# Side chains at the interface of a minibinder and Imm1

The target was the immunity protein Imm1 from Saccharopolyspora, or possibly one domain of it: MSIRAGWAVVGLDGSYQGLNTTLGTPEDVAGFVEQLSDPQADSARLVHNGRPLWDAETNFPDHGVFAAVVDGFGYLSYQDATRDKAYPEGDPASEGCEFDDDDFPPGSGLPVEQFTKTLVEFLHTADRPASVTWLDLYPETAGE

The starting design was a 63-residue minibinder: SKEEKIEVKEIGDLVIVEVTNPKDRLKIIRAIKRLLHDAGYKVWFVERSKDGKTIWIYALRRR

Backbone model:
């Protein structure tokens, strides 16, 4: 099983470079986390090939998973066909961050080592990682 | 100079909202996410074109 990760880096000249990679091993996940630690990286979309498609005609996945690394914290959001969007109960010192795909709430950031292990769990299980507690903040971002 | 344009496409339960030349990208994304949520959709993700001028918001009808 593998994860297809897609994100982008915005250069100092305003250039927008799309990036993607395939994560098949824990070492691949560790390297990916390092790439997201770049201050110019935006959030990544993760698609796990071990999960079914929602719609085979459009090749639409049955899940929406996003990741970001900001200021030493890894942020994660997870939703699928049976689970509404949720965020980990993370470190209270994490300040959150905002991207097109997700507004990761304050307190949802995991220390980078725990974040990496959480992504490795997602790689191996194709399911929402059970090693962290998940908080349903839906529809906090929609109810503003 | 270029006009902000919003187009909606439906494919079964999937809705794609295309925004061209957004005046304020984060503001319009949040507004569209709210409208889709209130209309009974789950917003899955947002894509951006390589030149950054086009955004696509993907949502599924809630079951």
């Amino acid at each position: 099983m593998s994860i297809r990760a897609g994100w982008a880096v915005v250069g100092l000249d305003g250039s927008y470079q799309g990036l993607n990679t395939t994560l098949g091993t824990p070492e691949d996940v560790a390297g990916f986390v390092e790439q997201l630690s770049d201050p110019q990286a935006d959030s990544a979309r993760l698609v796990h090939n071990g999960r079914p498609l929602w719609d085979a005609e459009t090749n639409f996945p049955d899940h929406g998973v996003f990741a970001a690394v900001v200021d030493g914290f890894g942020y994660l959001s997870y939703q699928d066909a049976t689970r509404d969007k949720a965020y980990p109960e993370g470190d209270p010192a994490s300040e959150g961050c905002e991207f097109d795909d997700d507004d990761f709430p304050p307190g949802s950031g995991l220390p980078v080592e725990q974040f990496t292990k959480t992504l490795v769990e997602f790689l191996h299980t194709a399911d929402r990682p059970a090693s962290v507690t998940w908080l349903d903040l839906y529809p906090e971002t929609a109810g503003e | 100079s270029k006009e902000e344009k919003i187009e909606v496409k439906e494919i079964g339960d999937l809705v794609i909202v295309e925004v061209t030349n957004p005046k304020d990208r984060l503001k319009i994304i949040r507004a569209i996410k709210r409208l889709l949520h209130d209309a009974g959709y789950k917003v899955w993700f947002v894509e951006r074109s390589k030149d950054g001028k086009t955004i696509w918001i993907y949502a599924l009808r809630r079951r």

The site combined an aromatic patch, target W54, F60 and F66, with an acidic stretch from target E98 to D103. The binder met the aromatics mainly through its strands and the acids through its first helix and third strand, while the loop before that strand lay against target D62, H63, Q79 and D80.

All structures and outcomes here were computed predictions, not measurements. Substitutions always refer to the binder, and each candidate was built on and compared with the incumbent, the best design up to that point.

## 1. D13I, V46A and R62H

Binder V46, in the third strand, packed against target D100 and hydrogen-bonded through its backbone to target D101. Loop residues D13 and R62 only grazed target W54 and D84, respectively. Predicted binding fell far below that of the starting design. The candidate could not be placed reliably, so contacts offered no explanation.

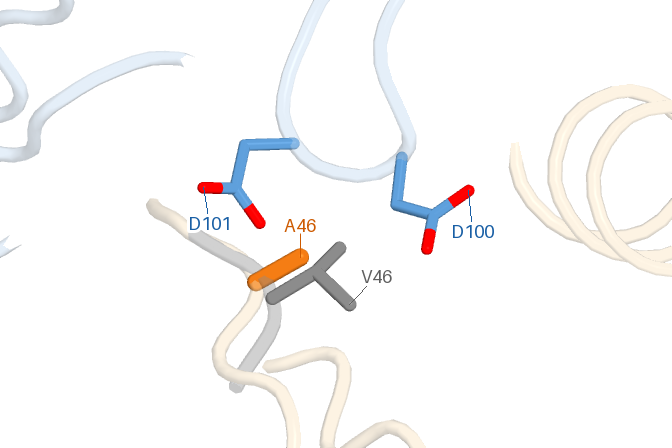
V46A beside target D100 and D101, with the old side chain gray, the new one orange and target residues blue. The close-ups each come from a single predicted structure, whose polar contacts are dashed; only those that persist from model to model count as bonds in the text.

## 2. H37F, F45M and R63I

On the binder, helical H37 had no stable partner, third-strand F45 lay against target R45, F60 and F66, and terminal R63 rested on target W54. Modelled binding was about level, and the incumbent stayed. F37 reached target Y138, while M45 lost target F66 and I63 disengaged. Gains and losses may have cancelled.

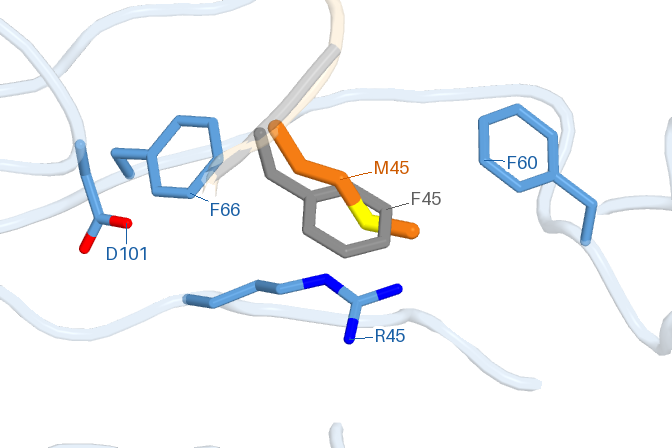
F45M with target R45, F60, F66 and D101.

## 3. R34M, H37L and W44R

Binder R34 and H37 contributed little from the helix, whereas loop residue W44 spanned target F60, D62, H63, Q79 and D80. These substitutions yielded a looser predicted binder, with no dependable pose. Losing the broad indole surface was a plausible cause, though it was not tested alone.

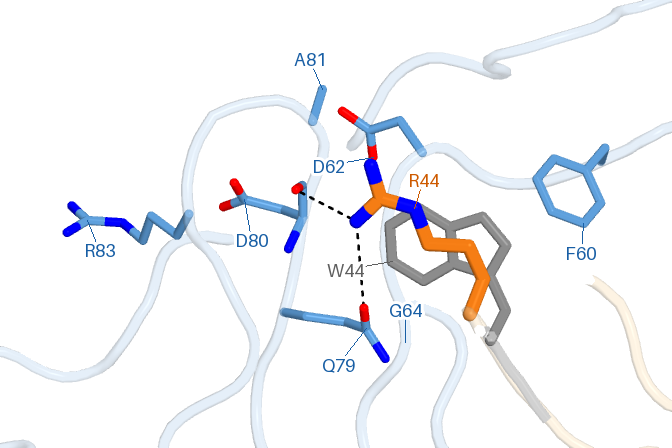
W44R among target F60, D62, G64, Q79, D80, A81 and R83.

## 4. V43L and F45Y

Binder loop residue V43 offered just a backbone hydrogen bond to target Q79, while F45 sat against target R45, F60 and F66. Computed binding moved upward, and this candidate became the incumbent.

L43 packed against target W54, D62, H63, Q79 and D80, and Y45 kept the old ring's partners. The interface also rearranged: binder W44 left target F60 and D80, and binder E47 lost its salt bridge to target R45. Leucine's longer reach probably helped, but the two substitutions could not be separated.

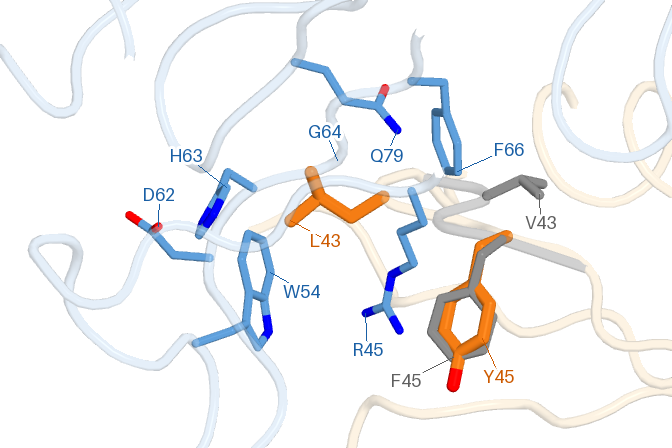
V43L and F45Y, with the old binder laid onto the new pose, beside target R45, W54, D62, H63, G64, F66 and Q79.

## 5. L60V

Binder L60, in the fourth strand, touched target W54 and F60. With valine there, predicted binding was up, and the substitution was carried forward. The partners were unchanged, so contacts did not explain the gain. Valine's preference for strands may have contributed.

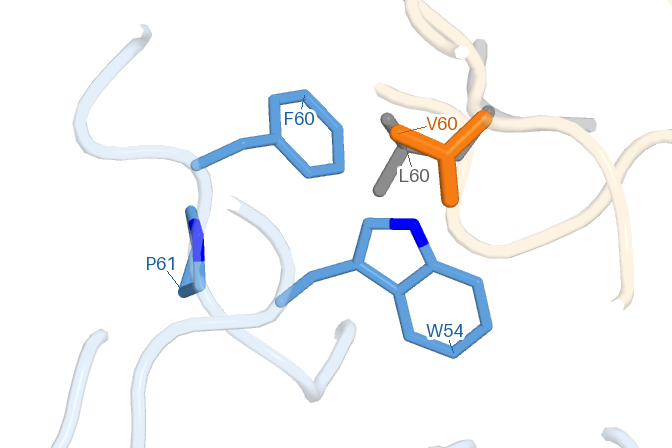
L60V with target W54, F60 and P61.

## 6. I11Y, D13V and R48L

Binder I11, in the first strand, brushed target T58, as D13 did target W54. Third-strand R48 lay against target Y16 and formed salt bridges with target D42 and D100. The result was a much looser predicted binder without a reliable pose. Leucine could not have supplied arginine's charge or reach, although the other substitutions may also have hurt.

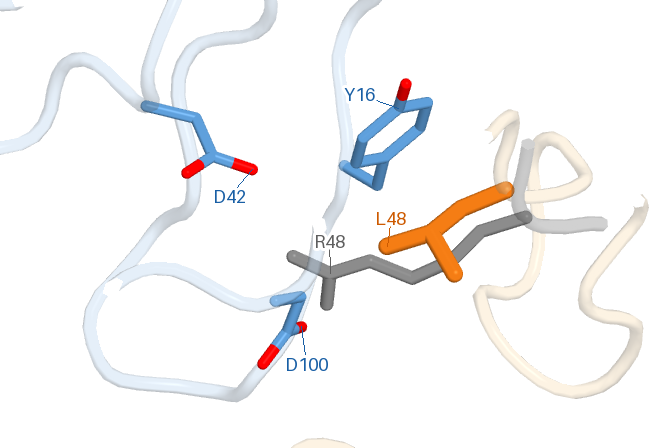
R48L with target Y16, D42 and D100.

## 7. L43T

Binder L43 was nestled among target W54, D62, H63, Q79 and D80. After this substitution, modelled binding dropped steeply. T43 retained the backbone hydrogen bond to target Q79 but none of the packing, suggesting that the position needed a larger hydrophobic side chain.

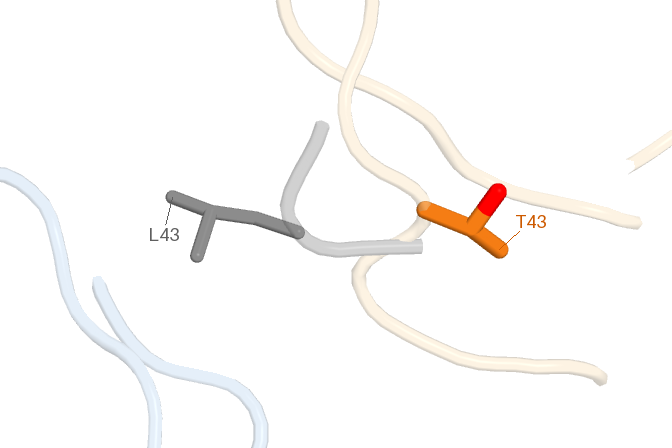
L43T, with the old binder laid onto the new pose and no target residue near enough to draw.

## 8. K42N, L43A and Y45L

Binder loop residue K42 hydrogen-bonded to the backbone of target D80 and A81. L43 held its broad contact around target Q79, and Y45 met target R45, F60 and F66. Predicted binding was down against the incumbent. N42 and A43 made only glancing contacts and L45 missed target F66, so the smaller side chains probably left this surface underfilled.

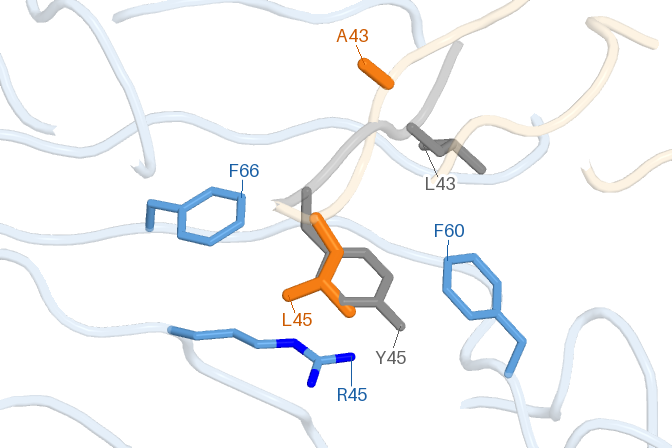
L43A and Y45L, with the old binder laid onto the new pose, beside target R45, F60 and F66.

## 9. R48W

Binder R48 linked target Y16, D42 and D100. Tryptophan in its place gave a far weaker binder in the prediction. W48 packed against target D100, but the tyrosine contact and the salt bridges disappeared. Bulk apparently could not replace a long, flexible side chain ending in a guanidinium group.

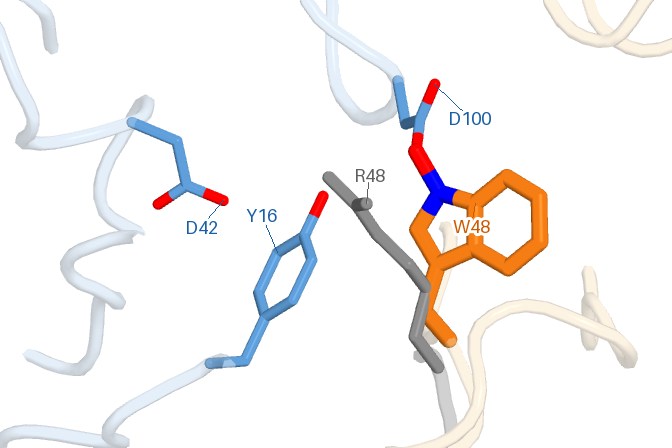
R48W with target Y16, D42 and D100.

## 10. V46N

Binder V46 still rested on target D100, its backbone bonded to target D101. Computed binding moved downward. N46 traded those contacts for a hydrogen bond to the backbone of target D100, which perhaps did not repay the lost packing and the cost of desolvating an amide.

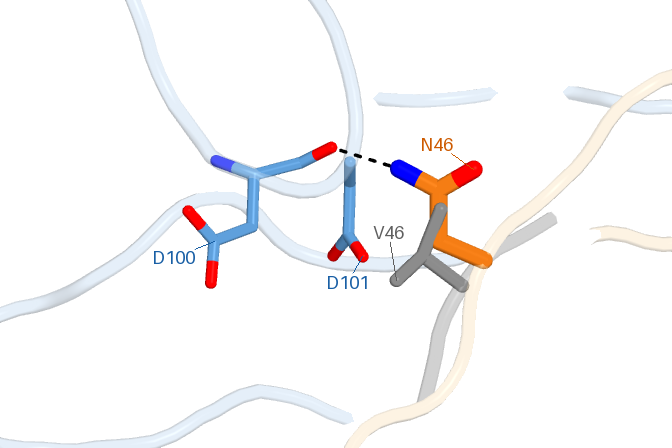
V46N with target D100 and D101.

## 11. V46H

Histidine replaced the same valine beside target D100 and D101. Predicted binding was sharply down. H46 packed against and hydrogen-bonded to target D101, but left target D100, and binder K42 lost its bonds to target D80 and A81. The larger ring may have disturbed the seating of the nearby loop.

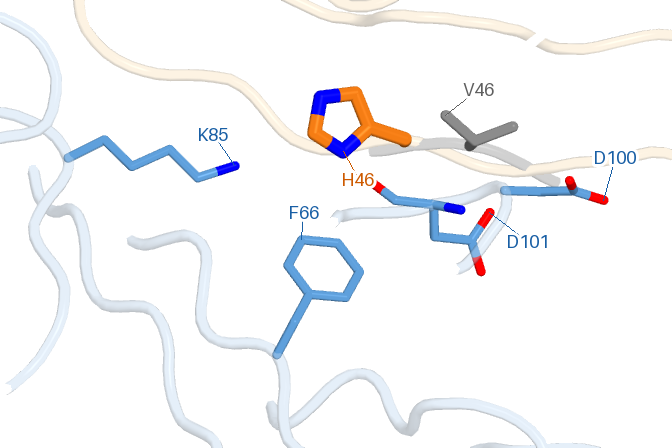
V46H with target F66, K85, D100 and D101.

## 12. R25K, K33G and Y45K

In the binder helix, R25 paired with target D100 and K33 bonded to the backbone of target D100 and D101. Y45 lay on target R45, F60 and F66. The combination produced a much looser modelled binder.

K25 preserved the salt bridge, G33 lost the hydrogen bonds, and K45 abandoned target F66 while bringing positive charge close to target R45. Charge repulsion and a helix destabilized by glycine were both plausible causes.

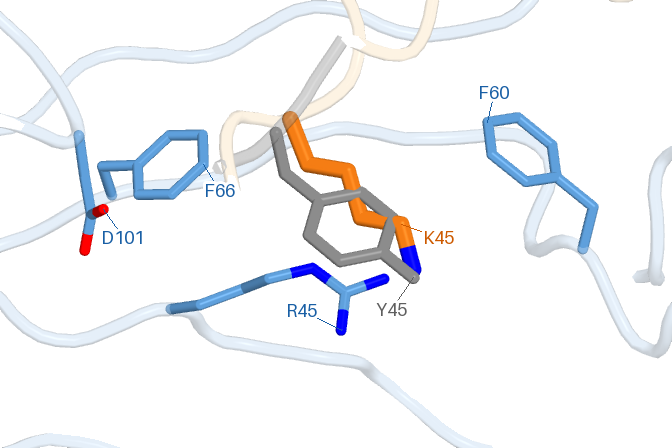
Y45K with target R45, F60, F66 and D101.

## 13. L14G

Binder L14, in the second strand, covered target T58 and F60. Predicted binding fell a long way. G14 made no lasting contact, so the loss likely reflected missing hydrophobic packing, perhaps compounded by a more flexible strand.

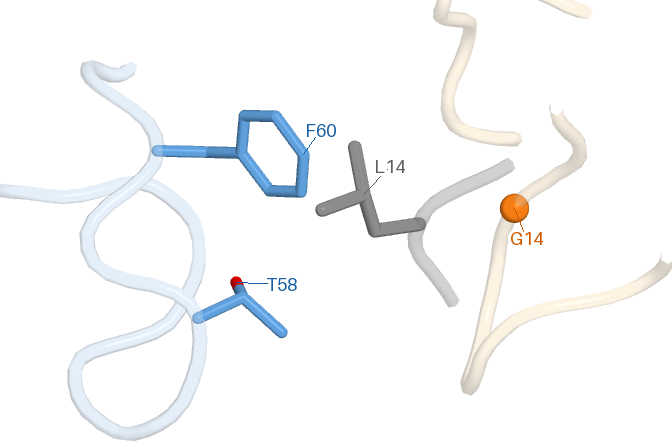
L14G with target T58 and F60.

## 14. K33E, K50P and G52N

Binder K33 donated hydrogen bonds to the backbone of target D100 and D101. In a binder loop, K50 skimmed target Y16 and G52 had no regular partner. Modelled binding was up, and all three substitutions entered the incumbent.

The new residues touched the target only lightly, while binder L26 gained packing against target E98. Contacts did not readily explain the improvement, especially with a glutamate now near target acids. Proline may have stiffened the loop, but no substitution was isolated.

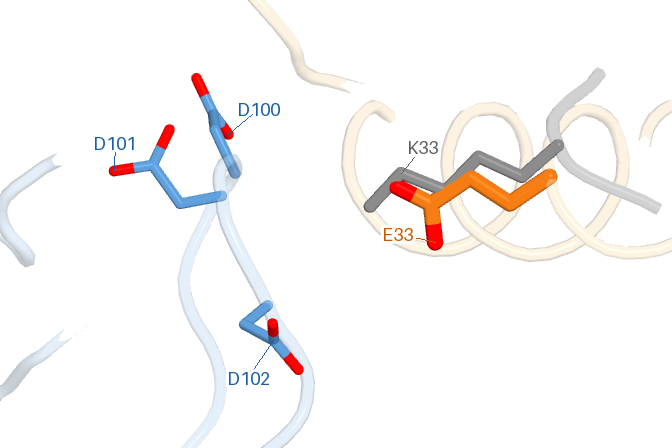
K33E with target D100, D101 and D102.

## 15. D13M and R48K

Binder D13 grazed target W54, and R48 now lay against target Y16 without its earlier salt bridges. The pair gave a far looser predicted binder. K48 formed a salt bridge with target D100 but left target Y16, M13 found no partner, and binder L14 came off target F60. Positive charge alone seemed insufficient at position 48, although D13M could have shared the blame.

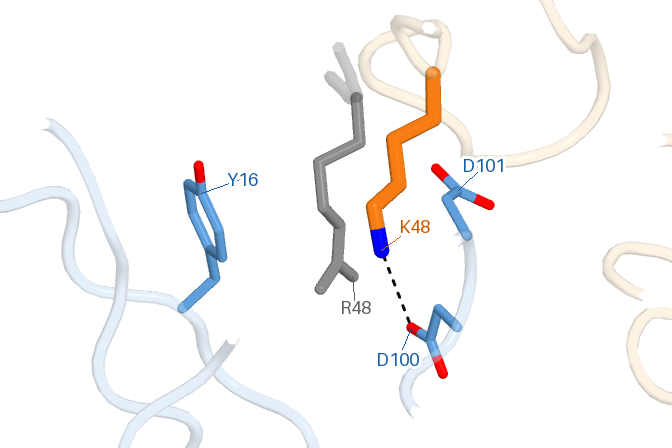
R48K with target Y16, D100 and D101.

## 16. D13S and L14M

Binder D13 sat at the edge of target W54, and L14 packed against target F60. Computed binding declined. S13 remained peripheral, while M14 settled on target T58 instead. As with L14G, losing the aromatic contact was a likely contributor.

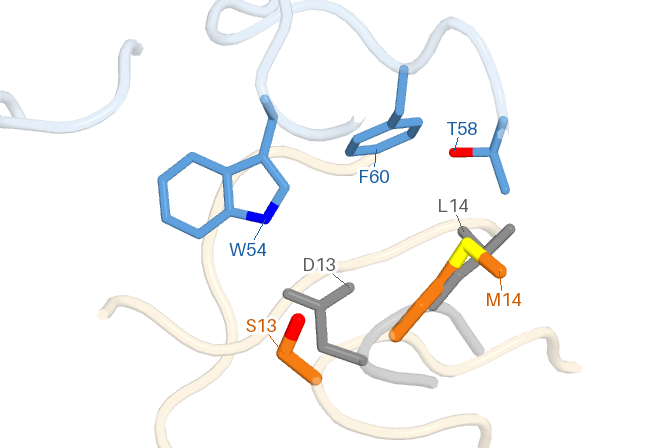
L14M and D13S with target W54, T58 and F60.

## The resulting design and what the target favored

Candidate 14 was the best overall, carrying K33E, V43L, F45Y, K50P, G52N and L60V. Its interface was confidently modelled, and its predicted binding was far better than at the start.

Its sequence was: SKEEKIEVKEIGDLVIVEVTNPKDRLKIIRAIERLLHDAGYKLWYVERSPDNKTIWIYAVRRR

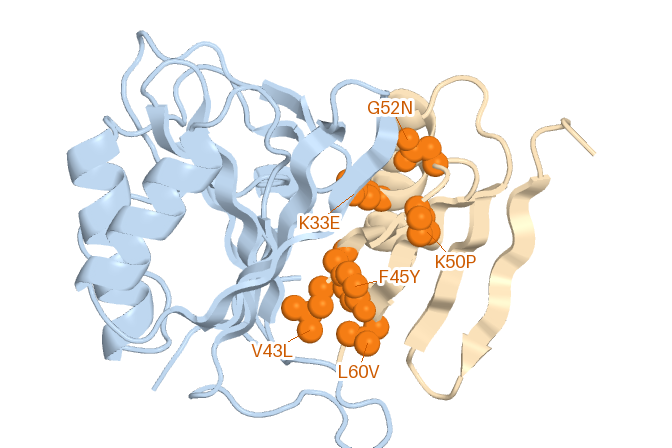
The final complex, with the target pale blue, the binder pale orange and side chains that differ from the start as orange spheres.

The predictions favored well-fitted hydrophobic side chains around target W54, F60 and F66: leucine at binder positions 14 and 43, valine at 60 and tyrosine at 45, although methionine at 45 was tolerated in one combination. Binder W44, finally against target K85 and Y138, also seemed worth keeping.

Along the acidic stretch, the best design placed binder R25 and R30 in salt bridges with target D100 and E98, supported by packing from binder L26 and I29. Further along the helix, R34 and H37 engaged target Y138, E140 and T141. Binder position 46 did best with compact valine against target D100, and 48 with arginine against target Y16.

The predictions disfavored small residues at binder positions 14 and 43, polar replacements at 46 and every replacement tried at 48. Lysine at 45 and changes at 13 also fared poorly, though only ever tested alongside other substitutions. A new hydrogen bond or salt bridge generally did not make up for lost packing.